Nanobody substitutions at a helix and strand surface of CheR

The surface this nanobody covers combines the face of a helix, a neighbouring stretch of beta sheet, and parts of a second helix and nearby loops. It belongs to the chemotaxis protein methyltransferase CheR from Archangiaceae, and the sequence shown may be a single domain of that protein. All structures and outcomes here are computed predictions, and none has been checked by experiment.

Target sequence: MENSGTPHRSVLLVEDDPANWLTLSAVLEEAGFTVAVAESLPQAGQLLEGQPRYDAVLMDWSLGDGDARELIPLVRRRVPAAKIVLVSGQGRAAPPVQVDAVFHKGAHVDELLACLERLLSPGRG

Starting nanobody sequence: QLQLVESGGGLVQAGGSMRLSCAASRNIADLVLGWHRQAPGKQRELVAKIYRDTTLYADSVKGRFTISRDNTKNTVYLQMNSLKVEDTAVYYCAAQNKLEYGTYWGQGTQVTVSS

The predicted pose of the binder on its target:
Amino acid sequence: MENSGTPHRSVLLVEDDPANWLTLSAVLEEAGFTVAVAESLPQAGQLLEGQPRYDAVLMDWSLGDGDARELIPLVRRRVPAAKIVLVSGQGRAAPPVQVDAVFHKGAHVDELLACLERLLSPGRG
Amino acid sequence: QLQLVESGGGLVQAGGSMRLSCAASRNIADLVLGWHRQAPGKQRELVAKIYRDTTLYADSVKGRFTISRDNTKNTVYLQMNSLKVEDTAVYYCAAQNKLEYGTYWGQGTQVTVSS
């Protein structure tokens, strides 16, 4: 049994813009998360097909020429316990998809952190 | 593993300038590199990061500090201008492979800004 309050929570961040993922990874790391970054759908697929142990997957909806939501079935197959957070740009409502939360890029990063703490709380479930 | 060695710290008057260097034991071209600092009695905080040509700065240092790197020397720099007493801290070099967990840290260099 692991002790409560452990800071060893891991996040896969799928984001192709270094300005965005550098900022988000820094925020997450300062809050105690361990972060891996995939800049493309193929890179994310490779990481998920390996031996992943992610507690959460943050997917930028506006990923290059691809739709990061295409990864949802793979995440559910390979890392079924992972929480999926869709990162959405300004002015778009997320369609009805099977994700655990949506974070809008215009919101404060503290809201993302609060969302992750809620989703990954040890007493949850 | 990766070793990081900071240098260039010391005592400087407020309003002055100082350049920190961090020498890495291996190639840094694809690493996320950064500087953090820890003032007495405070938690360590991010100062600046760089990945390739993209930079990120803490609000408290924007416009005064510049992070840069020289991949041929495996070295990352922090140019600190217009220094304030509040910038007094131990400054740590950090490096991370974005595809892996964990951060490599240097042992730190003291920067003291006197009024």

Residues are numbered sequentially along each chain, without an antibody numbering scheme. Each design makes one substitution in the parent sequence, meaning the best nanobody so far, and only an improvement is carried forward.

Problem: Lys98 in the binder's CDR3 loop lies against target Trp21, forms a salt bridge with Glu39, hydrogen bonds to Gln43 and pairs backbone to backbone with Val37. What does Lys98His do?

Solution: Computed binding goes up, and His98 enters the parent sequence. It keeps the Trp21 contact and backbone pairing, adds packing against Val37 and hydrogen bonds to Glu39, giving up the salt bridge and the Gln43 bond. Binder Tyr51 also gains contact with Pro18 and a bond to Glu39, while binder Val32 reaches Leu22. A snugger fit around the compact ring may outweigh the lost charge pair.

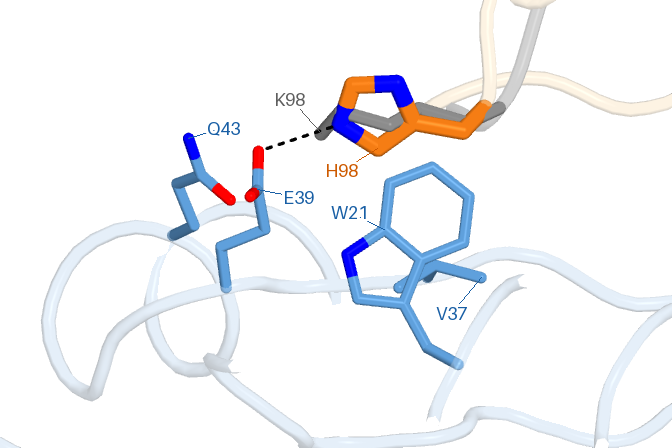
Lys98His with the old side chain in gray, the new one in orange, and target Trp21, Val37, Glu39 and Gln43 in blue. Only one of the repeated predictions is pictured each time, with dashes for its possible hydrogen bonds; the text follows the consensus of the predictions, so the two can differ.

Problem: Binder Tyr51 in CDR2 touches target Pro18, Trp21 and Leu22 and hydrogen bonds to Glu39. How does Tyr51Val fare?

Solution: Predicted affinity is about the same, so Tyr51 stays. Valine still meets Trp21 and Leu22, though it loses Pro18 and Glu39, and binder Val32 parts from Leu22. The remaining hydrophobic contact seems to be enough at this position.

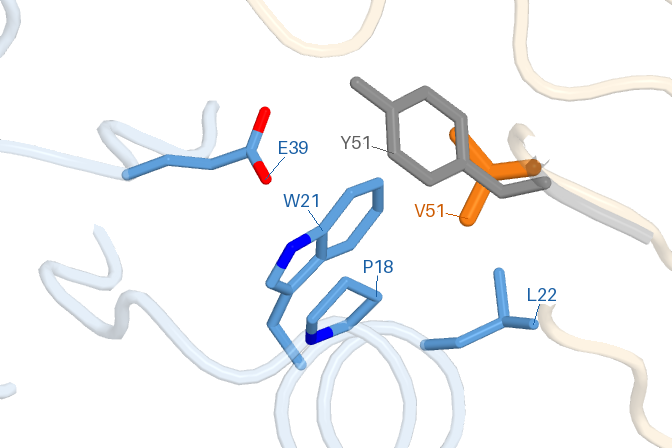
Tyr51Val beside target Pro18, Trp21, Leu22 and Glu39.

Problem: Binder Tyr101 in CDR3 rests on the target's strand residues Ser10, Thr34 and Val35. What follows from Tyr101Ile?

Solution: The design is far inferior by the score, and its complex cannot be modelled reliably. Isoleucine branches right beside the backbone, which may make it an awkward shape for this patch of sheet.

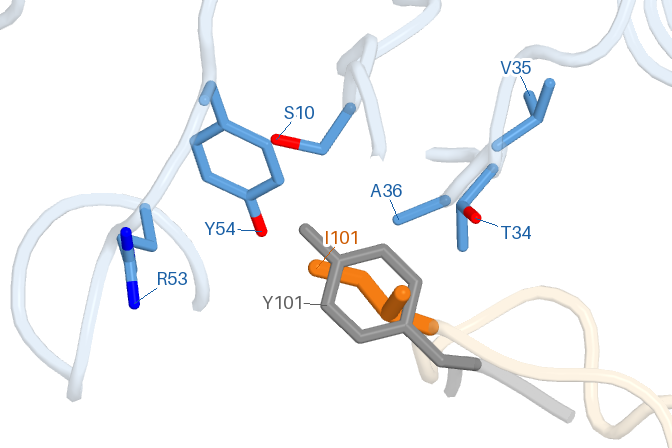
Tyr101Ile near target Ser10, Thr34, Val35 and Tyr54.

Problem: Leu99 in the binder's CDR3 leans on target Gln43. What happens with Leu99Phe?

Solution: Computed binding goes down sharply, and leucine is retained. The binder's placement becomes uncertain, so crowding by the broad, rigid ring is only a possible explanation.

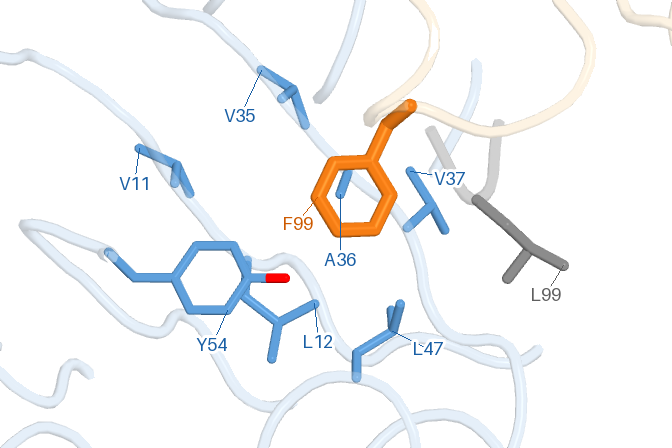
Leu99Phe laid onto the parent's pose, with target Val35, Val37, Leu47 and Tyr54.

Problem: Binder Leu56 in CDR2 meets Leu22 on the target's helix. What is the effect of Leu56Phe?

Solution: The predicted effect is negative, so Leu56 stays. Phenylalanine touches Thr23 and Ala26 as well as Leu22, and the binder's framework Leu46 gains contact with Ala26 and Glu30, including a backbone hydrogen bond to the latter. These added contacts do not explain the decline, though the ring may fit the helix less comfortably.

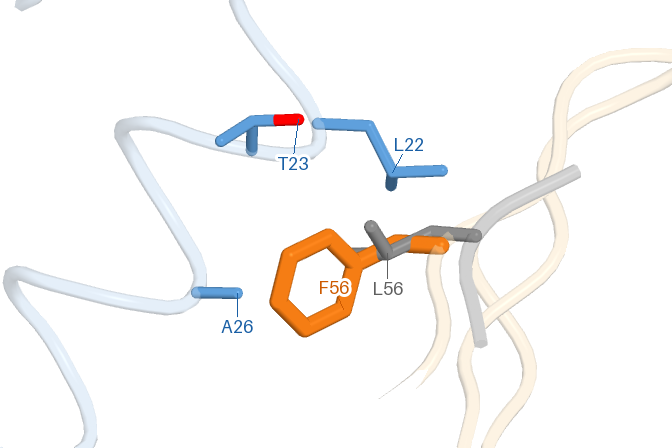
Leu56Phe beside target Leu22, Thr23 and Ala26.

Problem: Binder Tyr101 still lies over target Ser10, Thr34 and Val35. How does Tyr101Leu compare?

Solution: Predicted affinity is higher, and the parent sequence now carries Lys98His+Tyr101Leu. Leucine keeps those contacts and adds Ala36 and Tyr54. Binder Gln96 switches its hydrogen bond from Glu29 to the Val35 backbone, and binder Leu46 gains a backbone hydrogen bond to Glu30. Since leucine and isoleucine are equal in size, their opposite outcomes suggest that the position of the branch matters.

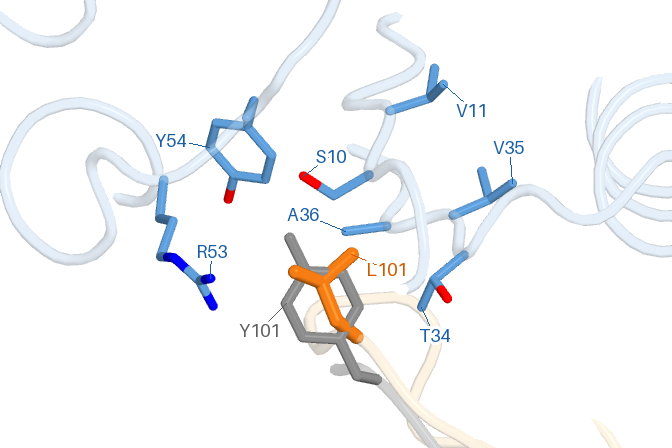
Tyr101Leu with target Ser10, Thr34, Val35, Ala36 and Tyr54.

Problem: Leu56Val shortens a binder side chain that touches target Leu22. How does the prediction respond?

Solution: Computed binding goes down a long way, and the substitution is dropped. Valine still reaches Leu22, but the binder shifts: its Thr54 leaves Pro18, its Gln96 loses the Val35 bond and its Leu99 leaves Gln43. Leucine's reach may help set the position of the whole nanobody.

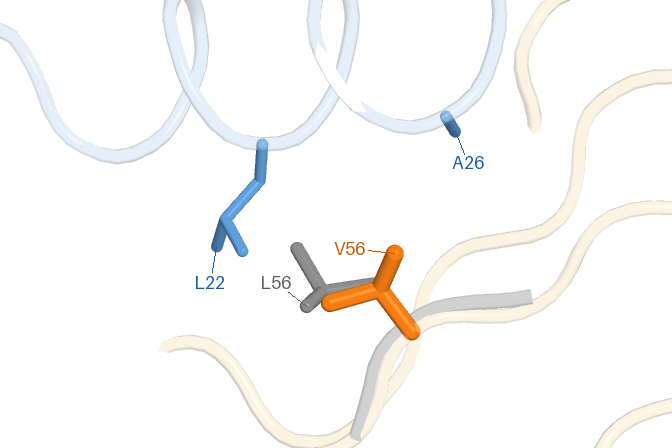
Leu56Val near target Leu22 and Ala26, with the parent binder laid onto the new pose.

Problem: Binder Lys49 in CDR2 lies along target Leu22 and forms a salt bridge with Glu29. What does Lys49Asn bring?

Solution: Predicted affinity is much lower, and no dependable arrangement of the complex emerges. Short, neutral asparagine cannot form the salt bridge and probably offers less packing against Leu22. Lys49 is kept.

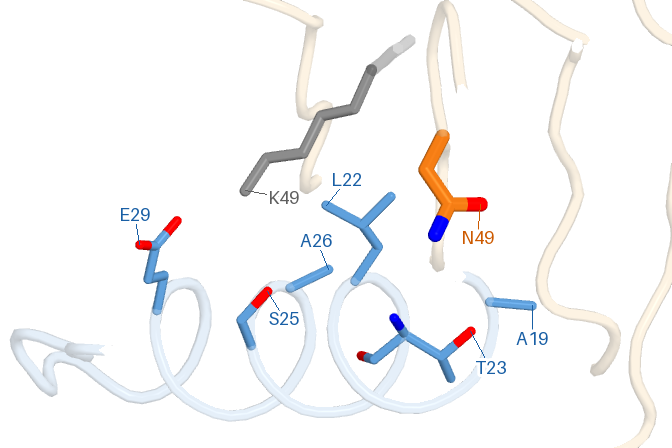
Lys49Asn facing target Leu22, Ser25, Ala26 and Glu29.

Problem: Binder His98 contacts target Trp21 and Val37, pairs with the Val37 backbone and hydrogen bonds to Glu39. What comes of His98Phe?

Solution: The predicted effect is strongly negative, and the binder cannot be placed with confidence. Both histidine and lysine can offer Glu39 a polar partner, whereas the phenylalanine ring cannot, which may account for the loss. Histidine remains.

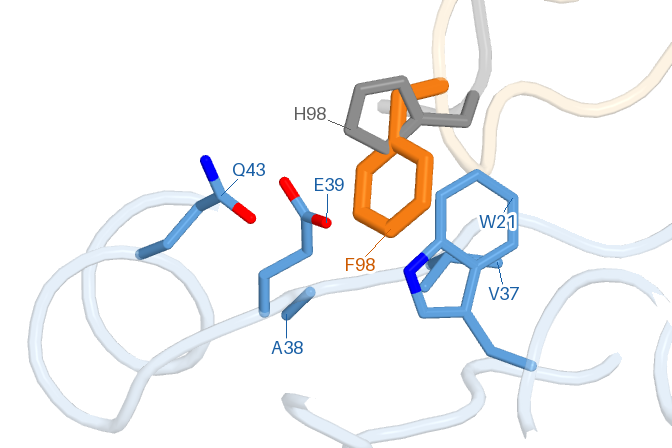
His98Phe laid onto the parent's pose, with target Trp21, Val37, Glu39 and Gln43.

Problem: Binder Tyr51 now sits against target Pro18, Trp21, Leu22 and Glu39, with a hydrogen bond to the last. What happens when Tyr51Phe removes its hydroxyl?

Solution: Computed binding is essentially unchanged, as is the parent sequence. Phenylalanine keeps only Trp21 and Leu22, just as valine does. Together these designs suggest that the bond from position 51 to Glu39 adds little overall.

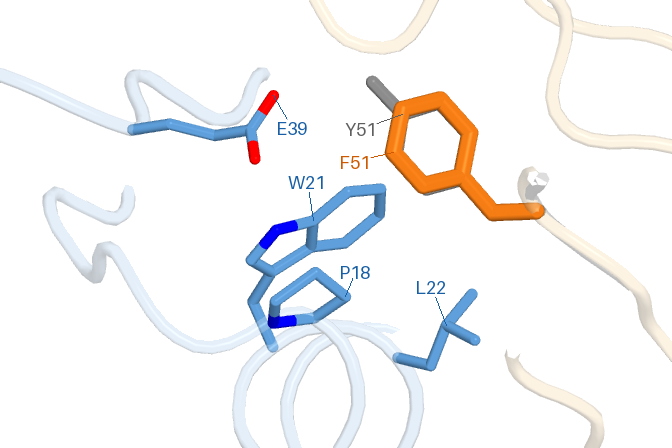
Tyr51Phe among target Pro18, Trp21, Leu22 and Glu39.

Problem: Leu56Met puts an unbranched hydrophobic chain where the binder's leucine meets target Leu22. How does it rank?

Solution: It is far inferior by the score and is set aside, with no trustworthy structure from which to read contacts. Methionine is close to leucine in size but more flexible, so hydrophobic bulk alone appears insufficient.

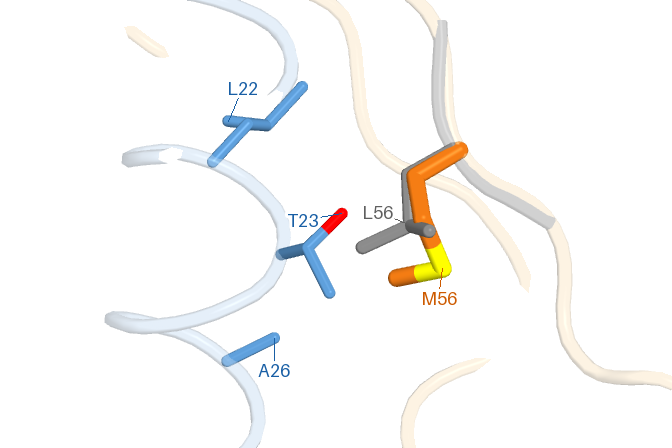
Leu56Met laid onto the parent's pose, beside target Leu22, Thr23 and Ala26.

Problem: What about Leu56Ser, which places a small polar binder residue at the same contact with target Leu22?

Solution: Predicted affinity is far lower, and the binding geometry is again unresolved. Serine probably lacks the length and nonpolar surface to cover Leu22, and leucine stays.

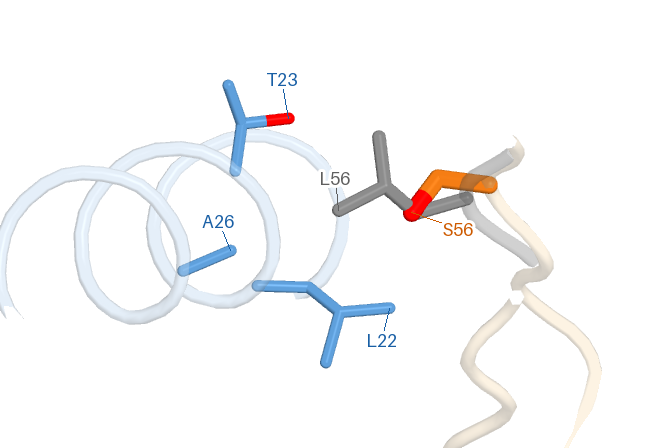
Leu56Ser laid onto the parent's pose, beside target Leu22, Thr23 and Ala26.

Problem: Binder Leu99 touches target Gln43. What does introducing a charge with Leu99Lys do?

Solution: The predicted effect is roughly neutral, and the parent sequence keeps leucine. Lysine maintains the Gln43 contact, probably through the hydrocarbon part of its side chain. Its flexibility may let it fit where phenylalanine does not.

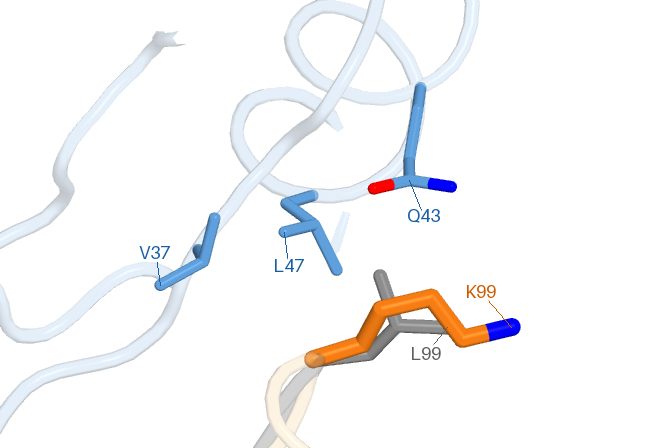
Leu99Lys near target Val37, Gln43 and Leu47.

Problem: Thr103 in the binder's CDR3 has no consistent contact with the target. What is the outcome of Thr103Leu?

Solution: Computed binding goes down steeply, and the model gives no reliable placement, so threonine stays. Interface contacts do not explain this result. Threonine may support the conformation of CDR3 from within the binder.

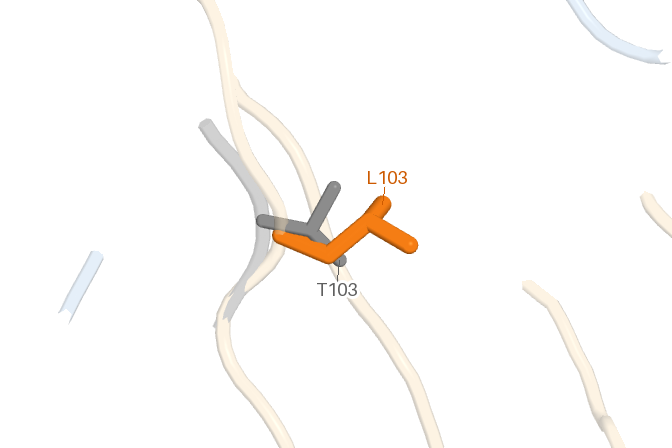
Thr103Leu laid onto the parent's pose, with no target residue close enough to draw.

Problem: Leu56Tyr exchanges the binder leucine lying against target Leu22 for a ring bearing a hydroxyl. How does this design do?

Solution: The predicted effect is large and negative, leaving the parent sequence as it is. Tyrosine leaves Leu22 to touch Ala26 and hydrogen bond to Glu29, while the binder moves and its Thr54 loses Pro18. The new bond apparently cannot make up for the disturbed packing.

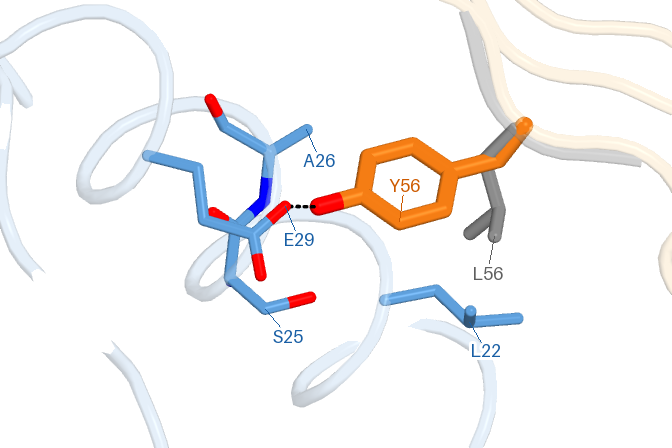
Leu56Tyr with target Leu22, Ser25, Ala26 and Glu29, the parent binder laid onto the new pose.

Problem: Gln96 in the binder's CDR3 hydrogen bonds to the backbone of target Val35. What results from Gln96Lys?

Solution: The design is superior by the score, and Lys96 joins the parent sequence. Lysine also bonds to the Val35 backbone, so the contacts alone do not account for the gain. Its positive charge may strengthen that bond or suit the nearby acidic Glu29, although no salt bridge is seen.

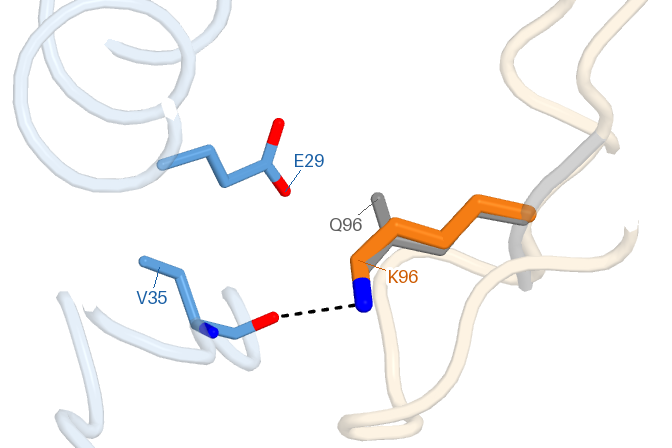
Gln96Lys beside target Glu29 and Val35.

Problem: With binder Lys96 now bonding to the target's Val35 backbone, what does Lys96Ser change?

Solution: Predicted affinity is lower, and lysine is retained. Serine makes no lasting contact with the target, and binder Val32 loses Leu22. The side chain is probably too short to span the gap that glutamine and lysine both cross.

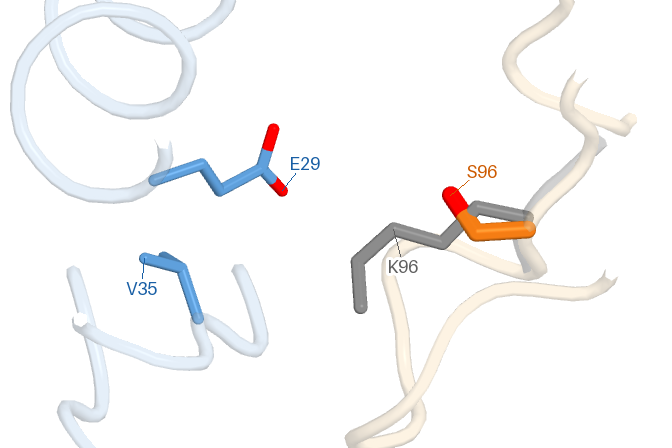
Lys96Ser beside target Glu29 and Val35.

Problem: Leu56His brings a polar ring to the binder position that touches target Leu22. Which way does the prediction go?

Solution: Computed binding goes down greatly, and Leu56 stays. Histidine finds no stable partner on the target, the binder is displaced and its Val32 loses Leu22. As with the other replacements here, the likely cause is the loss of leucine's particular nonpolar shape.

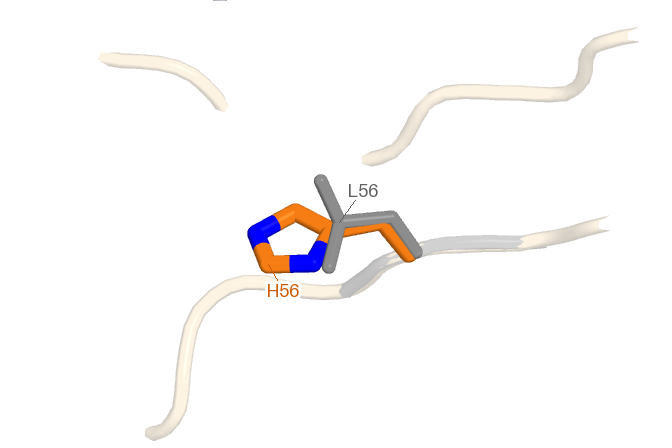
Leu56His with the parent binder laid onto the new pose and no target residue near enough to draw.

The best design in the series is Gln96Lys+Lys98His+Tyr101Leu, with all its substitutions in CDR3. Its predicted affinity is far higher than that of the starting nanobody, and its interface is modelled with confidence.

Final nanobody sequence: QLQLVESGGGLVQAGGSMRLSCAASRNIADLVLGWHRQAPGKQRELVAKIYRDTTLYADSVKGRFTISRDNTKNTVYLQMNSLKVEDTAVYYCAAKNHLELGTYWGQGTQVTVSS

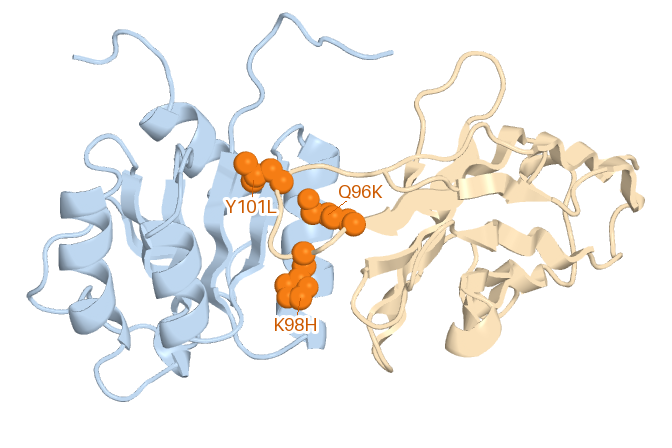
The whole final complex, with the target in pale blue, the binder in pale orange, and binder Lys96, His98 and Leu101 as orange spheres.

Against the target's helix, the predictions favor leucine at binder position 56 to meet Leu22, and lysine at 49 to lie along Leu22 and pair with Glu29. Position 51 is more tolerant, since tyrosine, phenylalanine and valine all cover Trp21 and Leu22 with similar results. Binder Val32 and Thr54 complete this patch, though neither is varied.

Along the target's strands, the predictions favor a long hydrogen bond donor at binder position 96, preferably lysine, to reach the Val35 backbone. Histidine suits 98, where it combines packing against Trp21 and Val37 with backbone pairing and a bond to Glu39. Leucine suits 101, over Thr34 to Ala36 and beside Ser10 and Tyr54, and either leucine or lysine serves at 99 against Gln43.

The predictions argue against smaller, aromatic or more flexible replacements for binder Leu56, asparagine at 49, serine at 96, phenylalanine at 98 or 99, and isoleucine at 101. They also disfavor leucine in place of Thr103, even though that threonine makes no consistent contact with the target.